Side-chain preferences of a minibinder against a type I restriction-modification specificity protein

A site built largely from loops, with aromatic rings lying among basic and small polar side chains, poses a mixed chemical problem: a binder has to cover nonpolar surface while compensating any polar groups it takes out of water. The target here was such a site on the type I restriction modification DNA specificity domain-containing protein of Candidatus Mycoplasma haematobovis, possibly represented by a single domain. All structures and binding effects below were computed, and however reasonable they seem, none was measured.

Target sequence: MKKVTLGEVCKFQTGFWFKPTKYKKSGFPILRIKNIQQGKIYFKNIVFFDPLDYEKNLNKYKIKSNDIVIALSGATAGKIAFNNSDQILFLNTATGRIDPDETRINRRYLYHFLLSKNKELYEMAICGTQPNLYFSSIKNMEIILPSLSEQNRTEQQRY

Starting sequence of the 94-residue binder: SILEGMSIEEQADLGALAAALAVRQGQADVADRVFDAAQRLAKTDEERRQFQFGFAVYEDLDDEDLRRALREKFPGVDRSPAGLRSLADEYEAL

Predicted structure:
């Protein structure tokens, strides 16, 4: 069976530093670490930003439907969620998005792999003096990568 | 200066705690000054992330835990509104 690293089949996007003093009660939602639970995005206590407060194109920080997100710090470090809504959100600095190369790896196959690695991801986070998780570590994780046809059959059987 | 005896890591951690407390105390201007100073003082992406990730953790704590963390880690820091303003002055002077 073929093993590859996540760095070979994924790209990684860290979040933008939204100033807490500019958080709003409405506007474009910001995904913070507290909004990422295992398997779920929590919209409770979500904060927003006004794009007029930032003179920068923030499109690379968007989270769209079916995007895979990860908490990179704090008590939720290593928790993985899938955006199963139509809601667009924007990554805050301690959150990240993991983008599969879908010519090589099925998005749901990757998602379930990452969900299965919660212990390992959390252990990577707490090995240092602060509980931080870095994509430089995540990119080196190995995954068994069968053919796309096999991956697709596995994921169809889950549903 | 309380900052002169601290490592870069300690300065980032104190800055994140102090900025989070300043936000809680309605001191948005003080928090912004610490945010801006931390970004100026960071020479690497790692140093910048250390401040930003620390703040993300501290903004998520309840008030009691945040105040306890600052008191226990940095007991010499004046946590009053005036104390945090003075601390922001010190970060800007670096």
């Amino acid at each position: 069976m073929k093993k590859v690293t996540l760095g070979e089949v994924c790209k990684f996007q860290t979040g933008f530093w939204f100033k807490p003093t500019k958080y709003k009660k409405s506007g474009f939602p910001i995904l913070r670490i507290k909004n990422i639970q295992q398997g779920k995005i929590y919209f409770k206590n979500i904060v927003f930003f006004d794009p007029l407060d930032y003179e920068k194109n923030l499109n690379k920080y968007k989270i769209k439907s079916n995007d895979i997100v990860i908490a990179l710090s704090g008590a939720t470090a290593g928790k993985i969620a899938f955006n199963n809504s139509d809601q667009i959100l924007f990554l805050n600095t301690a959150t990240g998005r993991i983008d599969p190369d879908e010519t090589r790896i099925n998005r749901r196959y990757l998602y379930h792999f990452l969900l299965s690695k919660n212990k390992e991801l959390y252990e990577m986070a707490i090995c240092g003096t602060q509980p931080n998780l870095y994509f430089s570590s995540i990119k080196n994780m190995e995954i068994i990568l069968p053919s796309l046809s096999e991956q697709n059959r596995t994921e169809q059987q889950r549903y | 200066s309380i900052l002169e005896g601290m490592s870069i890591e300690e300065q980032a951690d104190l800055g994140a705690l102090a900025a989070a407390l300043a936000v809680r105390q309605g001191q948005a201007d003080v928090a912004d000054r610490v945010f801006d100073a931390a970004q100026r003082l960071a020479k690497t992406d790692e140093e910048r992330r250390q401040f930003q990730f620390g703040f993300a953790v501290y903004e998520d704590l309840d008030d009691e835990d945040l105040r306890r963390a600052l008191r226990e880690k940095f007991p010499g820091v004046d946590r009053s509104p005036a104390g945090l303003r003075s601390l922001a002055d010190e970060y800007e002077a670096l």

The starting design met the target with its second and third helices. Each mutation was made in the working design, the highest-ranked sequence at that point, and compared with it. Mutations always refer to the binder.

The first design, E59K, ranked far lower than the start. Glu59, in the third helix, had formed a salt bridge with target Arg32 and a hydrogen bond to target Tyr23. With lysine, no reliable binding arrangement emerged, possibly because a positive charge now faced the arginine.

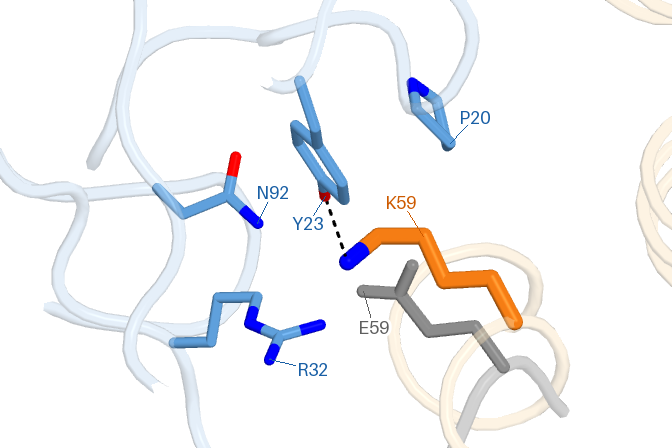
E59K beside target Pro20, Tyr23, Arg32 and Asn92, with the old side chain in gray, the new one in orange and target residues in blue. Dashes in these pictures mark polar contacts in a single prediction; some don't hold up in repeat predictions, and the text doesn't count them.

E59L was predicted to be severely damaging. Leucine rested against target Pro20 but could reproduce neither polar interaction of the glutamate. Binder Phe35 also lost target Pro20, and binder Phe51 lost target Trp17, so removing the charge appeared costly even without reversing it.

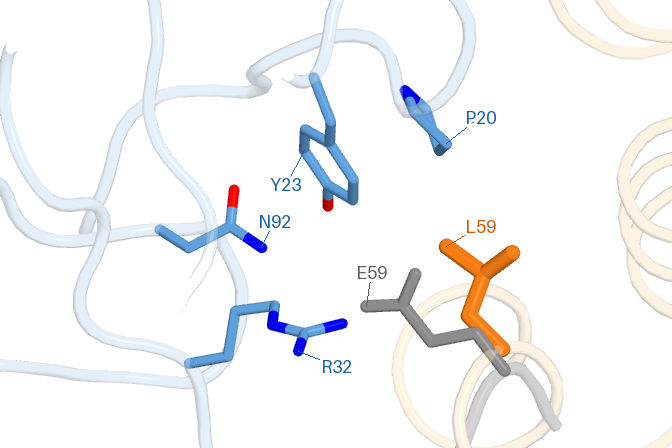
E59L with target Pro20, Tyr23 and Arg32.

With F53W, predicted affinity increased. Phe53, in the third helix, had lain against target Leu72, Ser73, Thr93, Ala94 and Asn132. Tryptophan kept all but Ser73, reached Tyr134 and hydrogen-bonded to Thr93. A larger ring bearing an NH donor probably suited this partly polar pocket. Elsewhere, binder Phe35, Val57 and Glu59 gained nonpolar contact with target Lys19, Gly74 and Tyr23, respectively. This became the working design.

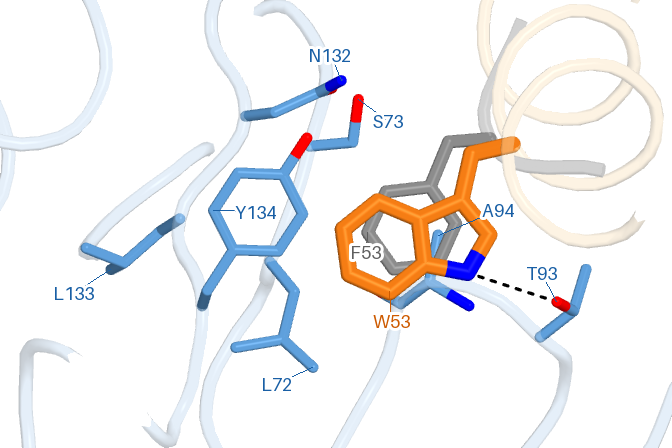
F53W among target Leu72, Ser73, Thr93, Ala94, Asn132 and Tyr134.

Y58N left the ranking essentially unchanged and was not kept. Although this third-helix position adjoined Glu59, neither tyrosine nor asparagine touched the target consistently, and the small shifts around target Thr21 and Tyr23 had no evident net effect.

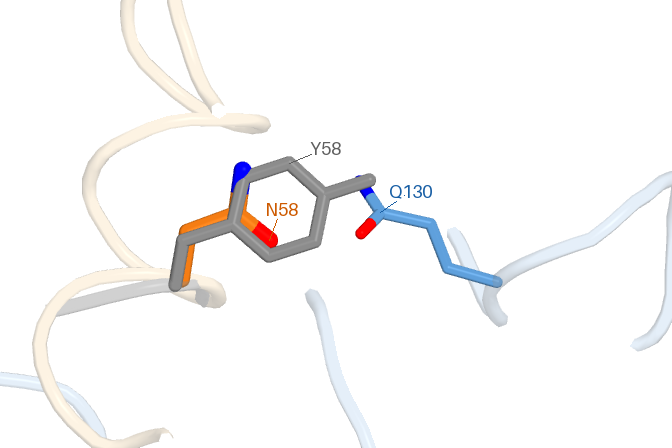
Y58N shown with target Gln130.

The design carrying E59F was expected to be a much weaker binder. Phenylalanine met target Pro20 but gave up the glutamate's interactions with Tyr23 and Arg32. Binder Asp60 took over pairing with that arginine, and binder Glu46 hydrogen-bonded to target Tyr134, apparently without making up the loss.

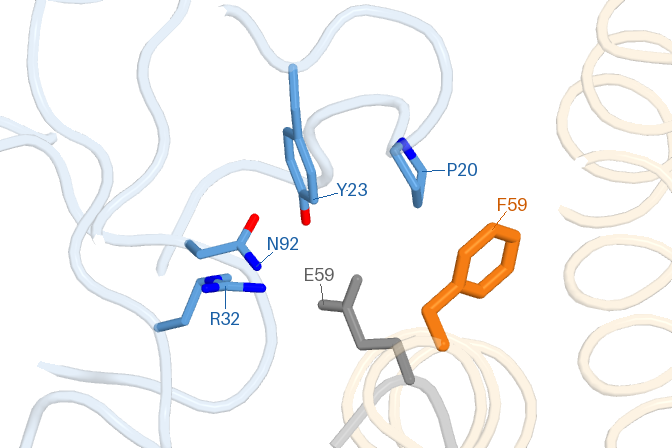
E59F with target Pro20, Tyr23 and Arg32.

D60E was predicted to be tolerated, with no real gain. Asp60, in the third helix, had leaned on target Lys34. The longer glutamate preserved this contact, reached Ile33 and hydrogen-bonded to the Lys34 backbone, while binder Ala28 lost target Thr21. The added contacts brought no net benefit, and aspartate stayed.

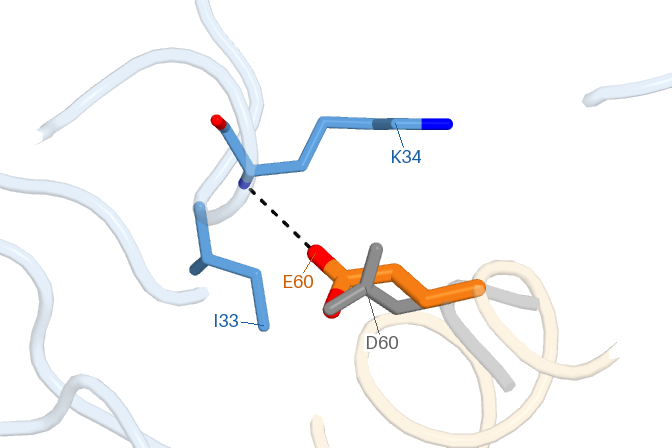
D60E next to target Ile33 and Lys34.

Predicted affinity decreased with W53M. Methionine touched target Leu72, Ser73 and Asn132, but lost the tryptophan's contacts with Thr93, Ala94 and Tyr134, including the hydrogen bond. A slender, flexible hydrophobic chain seemed a poor substitute for a broad ring with a donor.

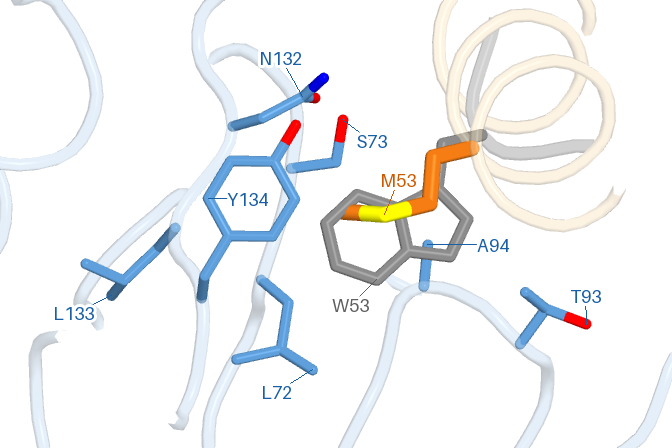
W53M among target Leu72, Ser73, Thr93, Ala94, Asn132 and Tyr134.

F55Y was predicted to be advantageous. In the working design, Phe55 of the third helix touched only target Pro20, whereas tyrosine also lay against Trp17, restoring a contact present at the start. No hydrogen bond from the hydroxyl to the target appeared, so the gain may have come from a better-seated ring, despite binder Ala28 parting from target Thr21. The working design now carried F53W and F55Y.

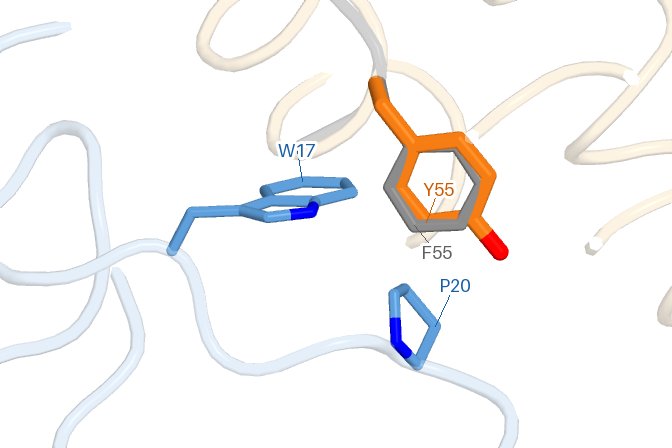
F55Y beside target Trp17 and Pro20.

The D60Q design ranked about level and was set aside. Asp60 formed a salt bridge with target Lys34 in the current model; glutamine replaced it with backbone-mediated hydrogen bonding while remaining against the lysine. A negative charge therefore seemed dispensable here.

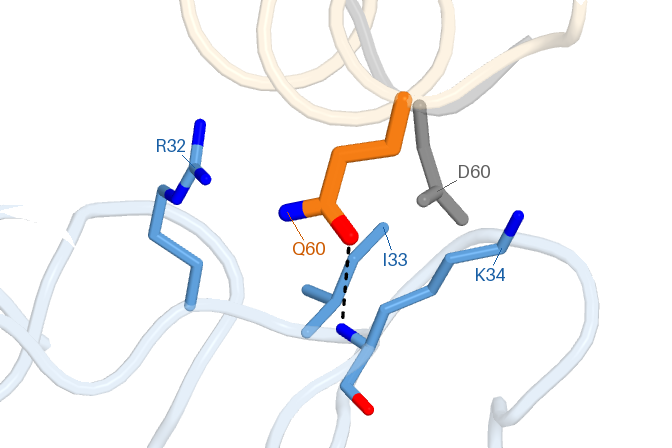
D60Q with target Arg32, Ile33 and Lys34.

G54R made little difference to predicted affinity and was not retained. Gly54, in the third helix, had only grazed target Gln130. Arginine hydrogen-bonded to it, and binder Gln52 gained a hydrogen bond to target Thr93. Such bonds may scarcely repay the cost of shedding water and immobilizing a long side chain.

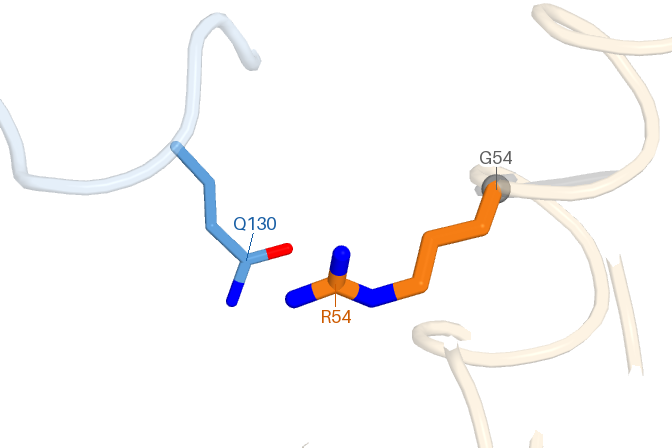
G54R near target Gln130.

For Q52W, the ranking fell sharply. Gln52, in the third helix, had sat against target Trp17 and Thr93. Tryptophan kept both and added Pro20, and binder Gln39 reached target Trp17, but binder Phe35, Phe51 and Tyr55 all lost that ring. The bulky replacement probably displaced the aromatic neighbors that had enclosed it.

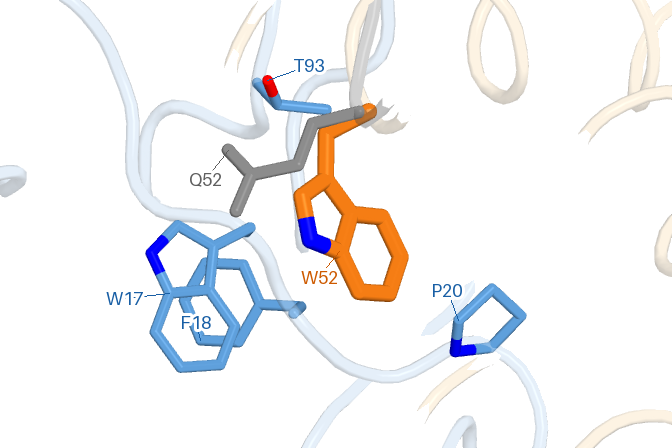
Q52W with target Trp17, Phe18, Pro20 and Thr93.

E59F, now made alongside Tyr55, was predicted to be tolerated, though without a gain to justify keeping it. The glutamate's salt bridge and hydrogen bond disappeared again, but this time phenylalanine lay against target Tyr23 as well as Pro20. Binder Ala28, Gln50 and Val57 gained contacts, while Phe35 and Phe51 lost some. Contact between the rings may have compensated, although the contacts did not establish why F55Y, the only difference in background, changed the outcome so much.

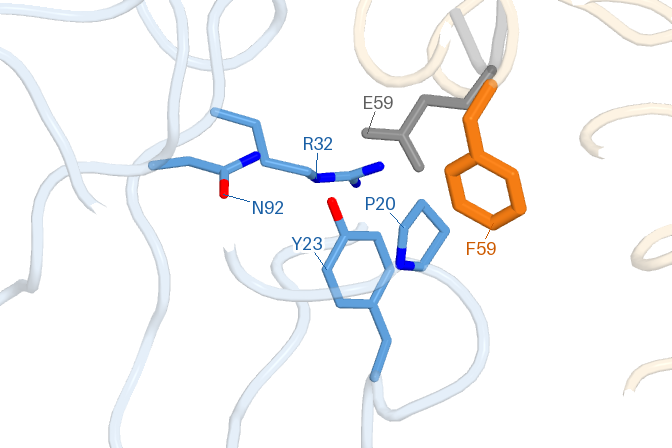
E59F in the Tyr55 background, with target Pro20, Tyr23 and Arg32.

A large decrease in predicted affinity followed E59R. Arginine touched target Pro20 alone, abandoning Tyr23 and Arg32. Binder Asp60 paired with the target arginine and some contacts appeared elsewhere, but binder Asp32 and Phe35 both lost target Lys19. As with lysine, a cation seemed ill suited to this basic neighborhood.

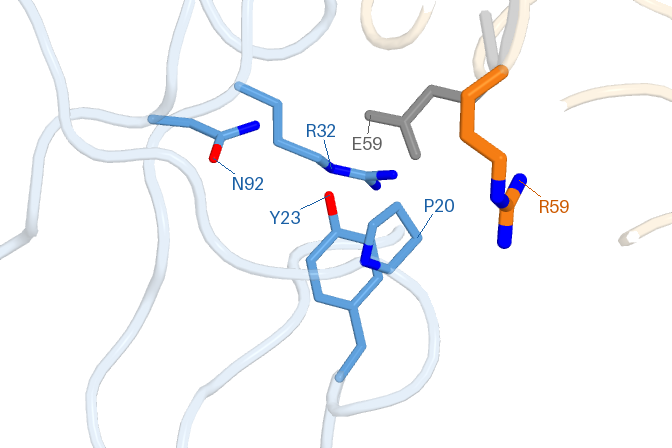
E59R with target Pro20, Tyr23 and Arg32.

D32Y ranked far below the working design. Asp32, in the second helix, had formed a salt bridge with target Lys19 and a hydrogen bond to Thr21. Tyrosine merely rested on the threonine, and binder Phe35 and Asp36 also lost the lysine. The ring thus appeared both to remove a charge pair and to disturb an adjacent one.

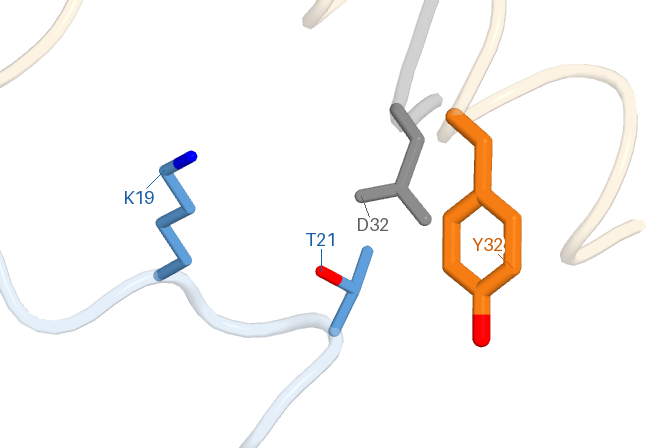
D32Y beside target Lys19 and Thr21.

Q52F was expected to give a weaker binder. Phenylalanine retained the glutamine's contact with target Trp17 but not with Thr93, and binder Phe51 lost Trp17. This resembled a milder form of the crowding inferred for tryptophan.

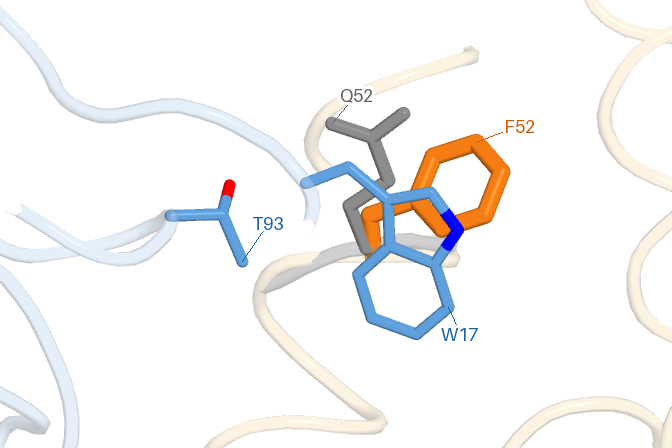
Q52F with target Trp17 and Thr93.

Predicted affinity held roughly steady with R49Q, which was not adopted. Arg49, in the third helix, had lain along target Tyr134, whereas the shorter glutamine only brushed it; binder Ala28 meanwhile regained target Thr21. The arginine's contact probably contributed little.

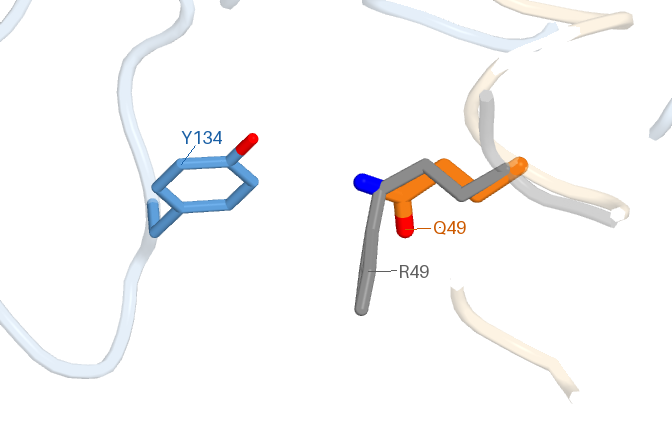
R49Q near target Tyr134.

D32A was predicted to be damaging, though less so than D32Y. Alanine lost the aspartate's bonds to target Lys19 and Thr21, hardly reaching the latter, and binder Phe35 again lost the lysine. Since alanine added no bulk, the result suggested that the carboxylate itself mattered.

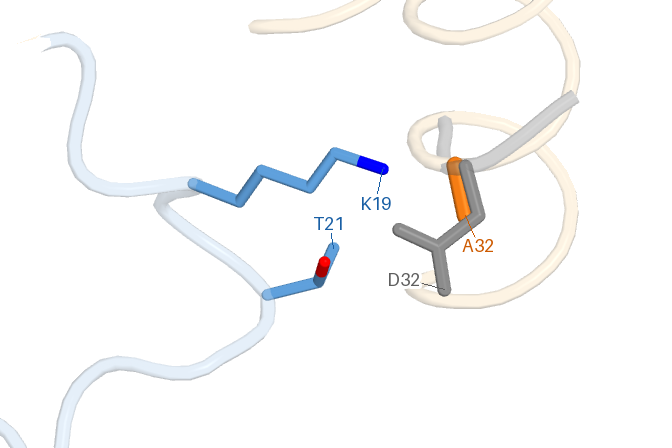
D32A beside target Lys19 and Thr21.

The best design overall combined F53W and F55Y. It ranked far higher than the start, and its interface was predicted with confidence.

Final sequence: SILEGMSIEEQADLGALAAALAVRQGQADVADRVFDAAQRLAKTDEERRQFQWGYAVYEDLDDEDLRRALREKFPGVDRSPAGLRSLADEYEAL

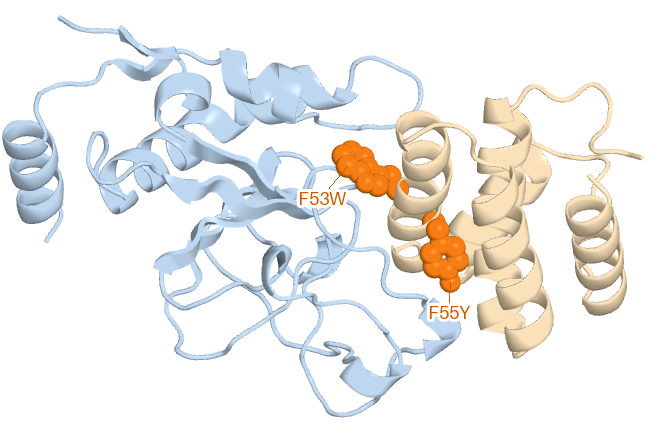
The final complex, with the target in pale blue, the binder in pale orange and the side chains that differ from the start as orange spheres.

The predictions favored an aromatic core supported by acidic residues. Binder position 53 did best with tryptophan, which spanned the pocket from target Leu72 to Tyr134 and hydrogen-bonded to Thr93. Position 55 preferred tyrosine against target Trp17 and Pro20, and position 52 preferred glutamine to larger rings, apparently leaving room for its neighbors. Binder Phe35 and Phe51 completed the cover of target Trp17, Asp36 paired with Lys19, and Val57 met Ser73 and Gly74, though none was tested by mutation.

Among the acids, the predictions favored aspartate at binder position 32, facing target Lys19 and Thr21, and glutamate at 59, facing Tyr23 and Arg32; phenylalanine matched the latter only in the presence of Tyr55. Positions 49, 54, 58 and 60 accepted the substitutions tried without benefit. The changes to avoid, on these predictions, were a cation or leucine at 59, loss of the carboxylate at 32, an aromatic ring at 52 and methionine in place of the ring at 53.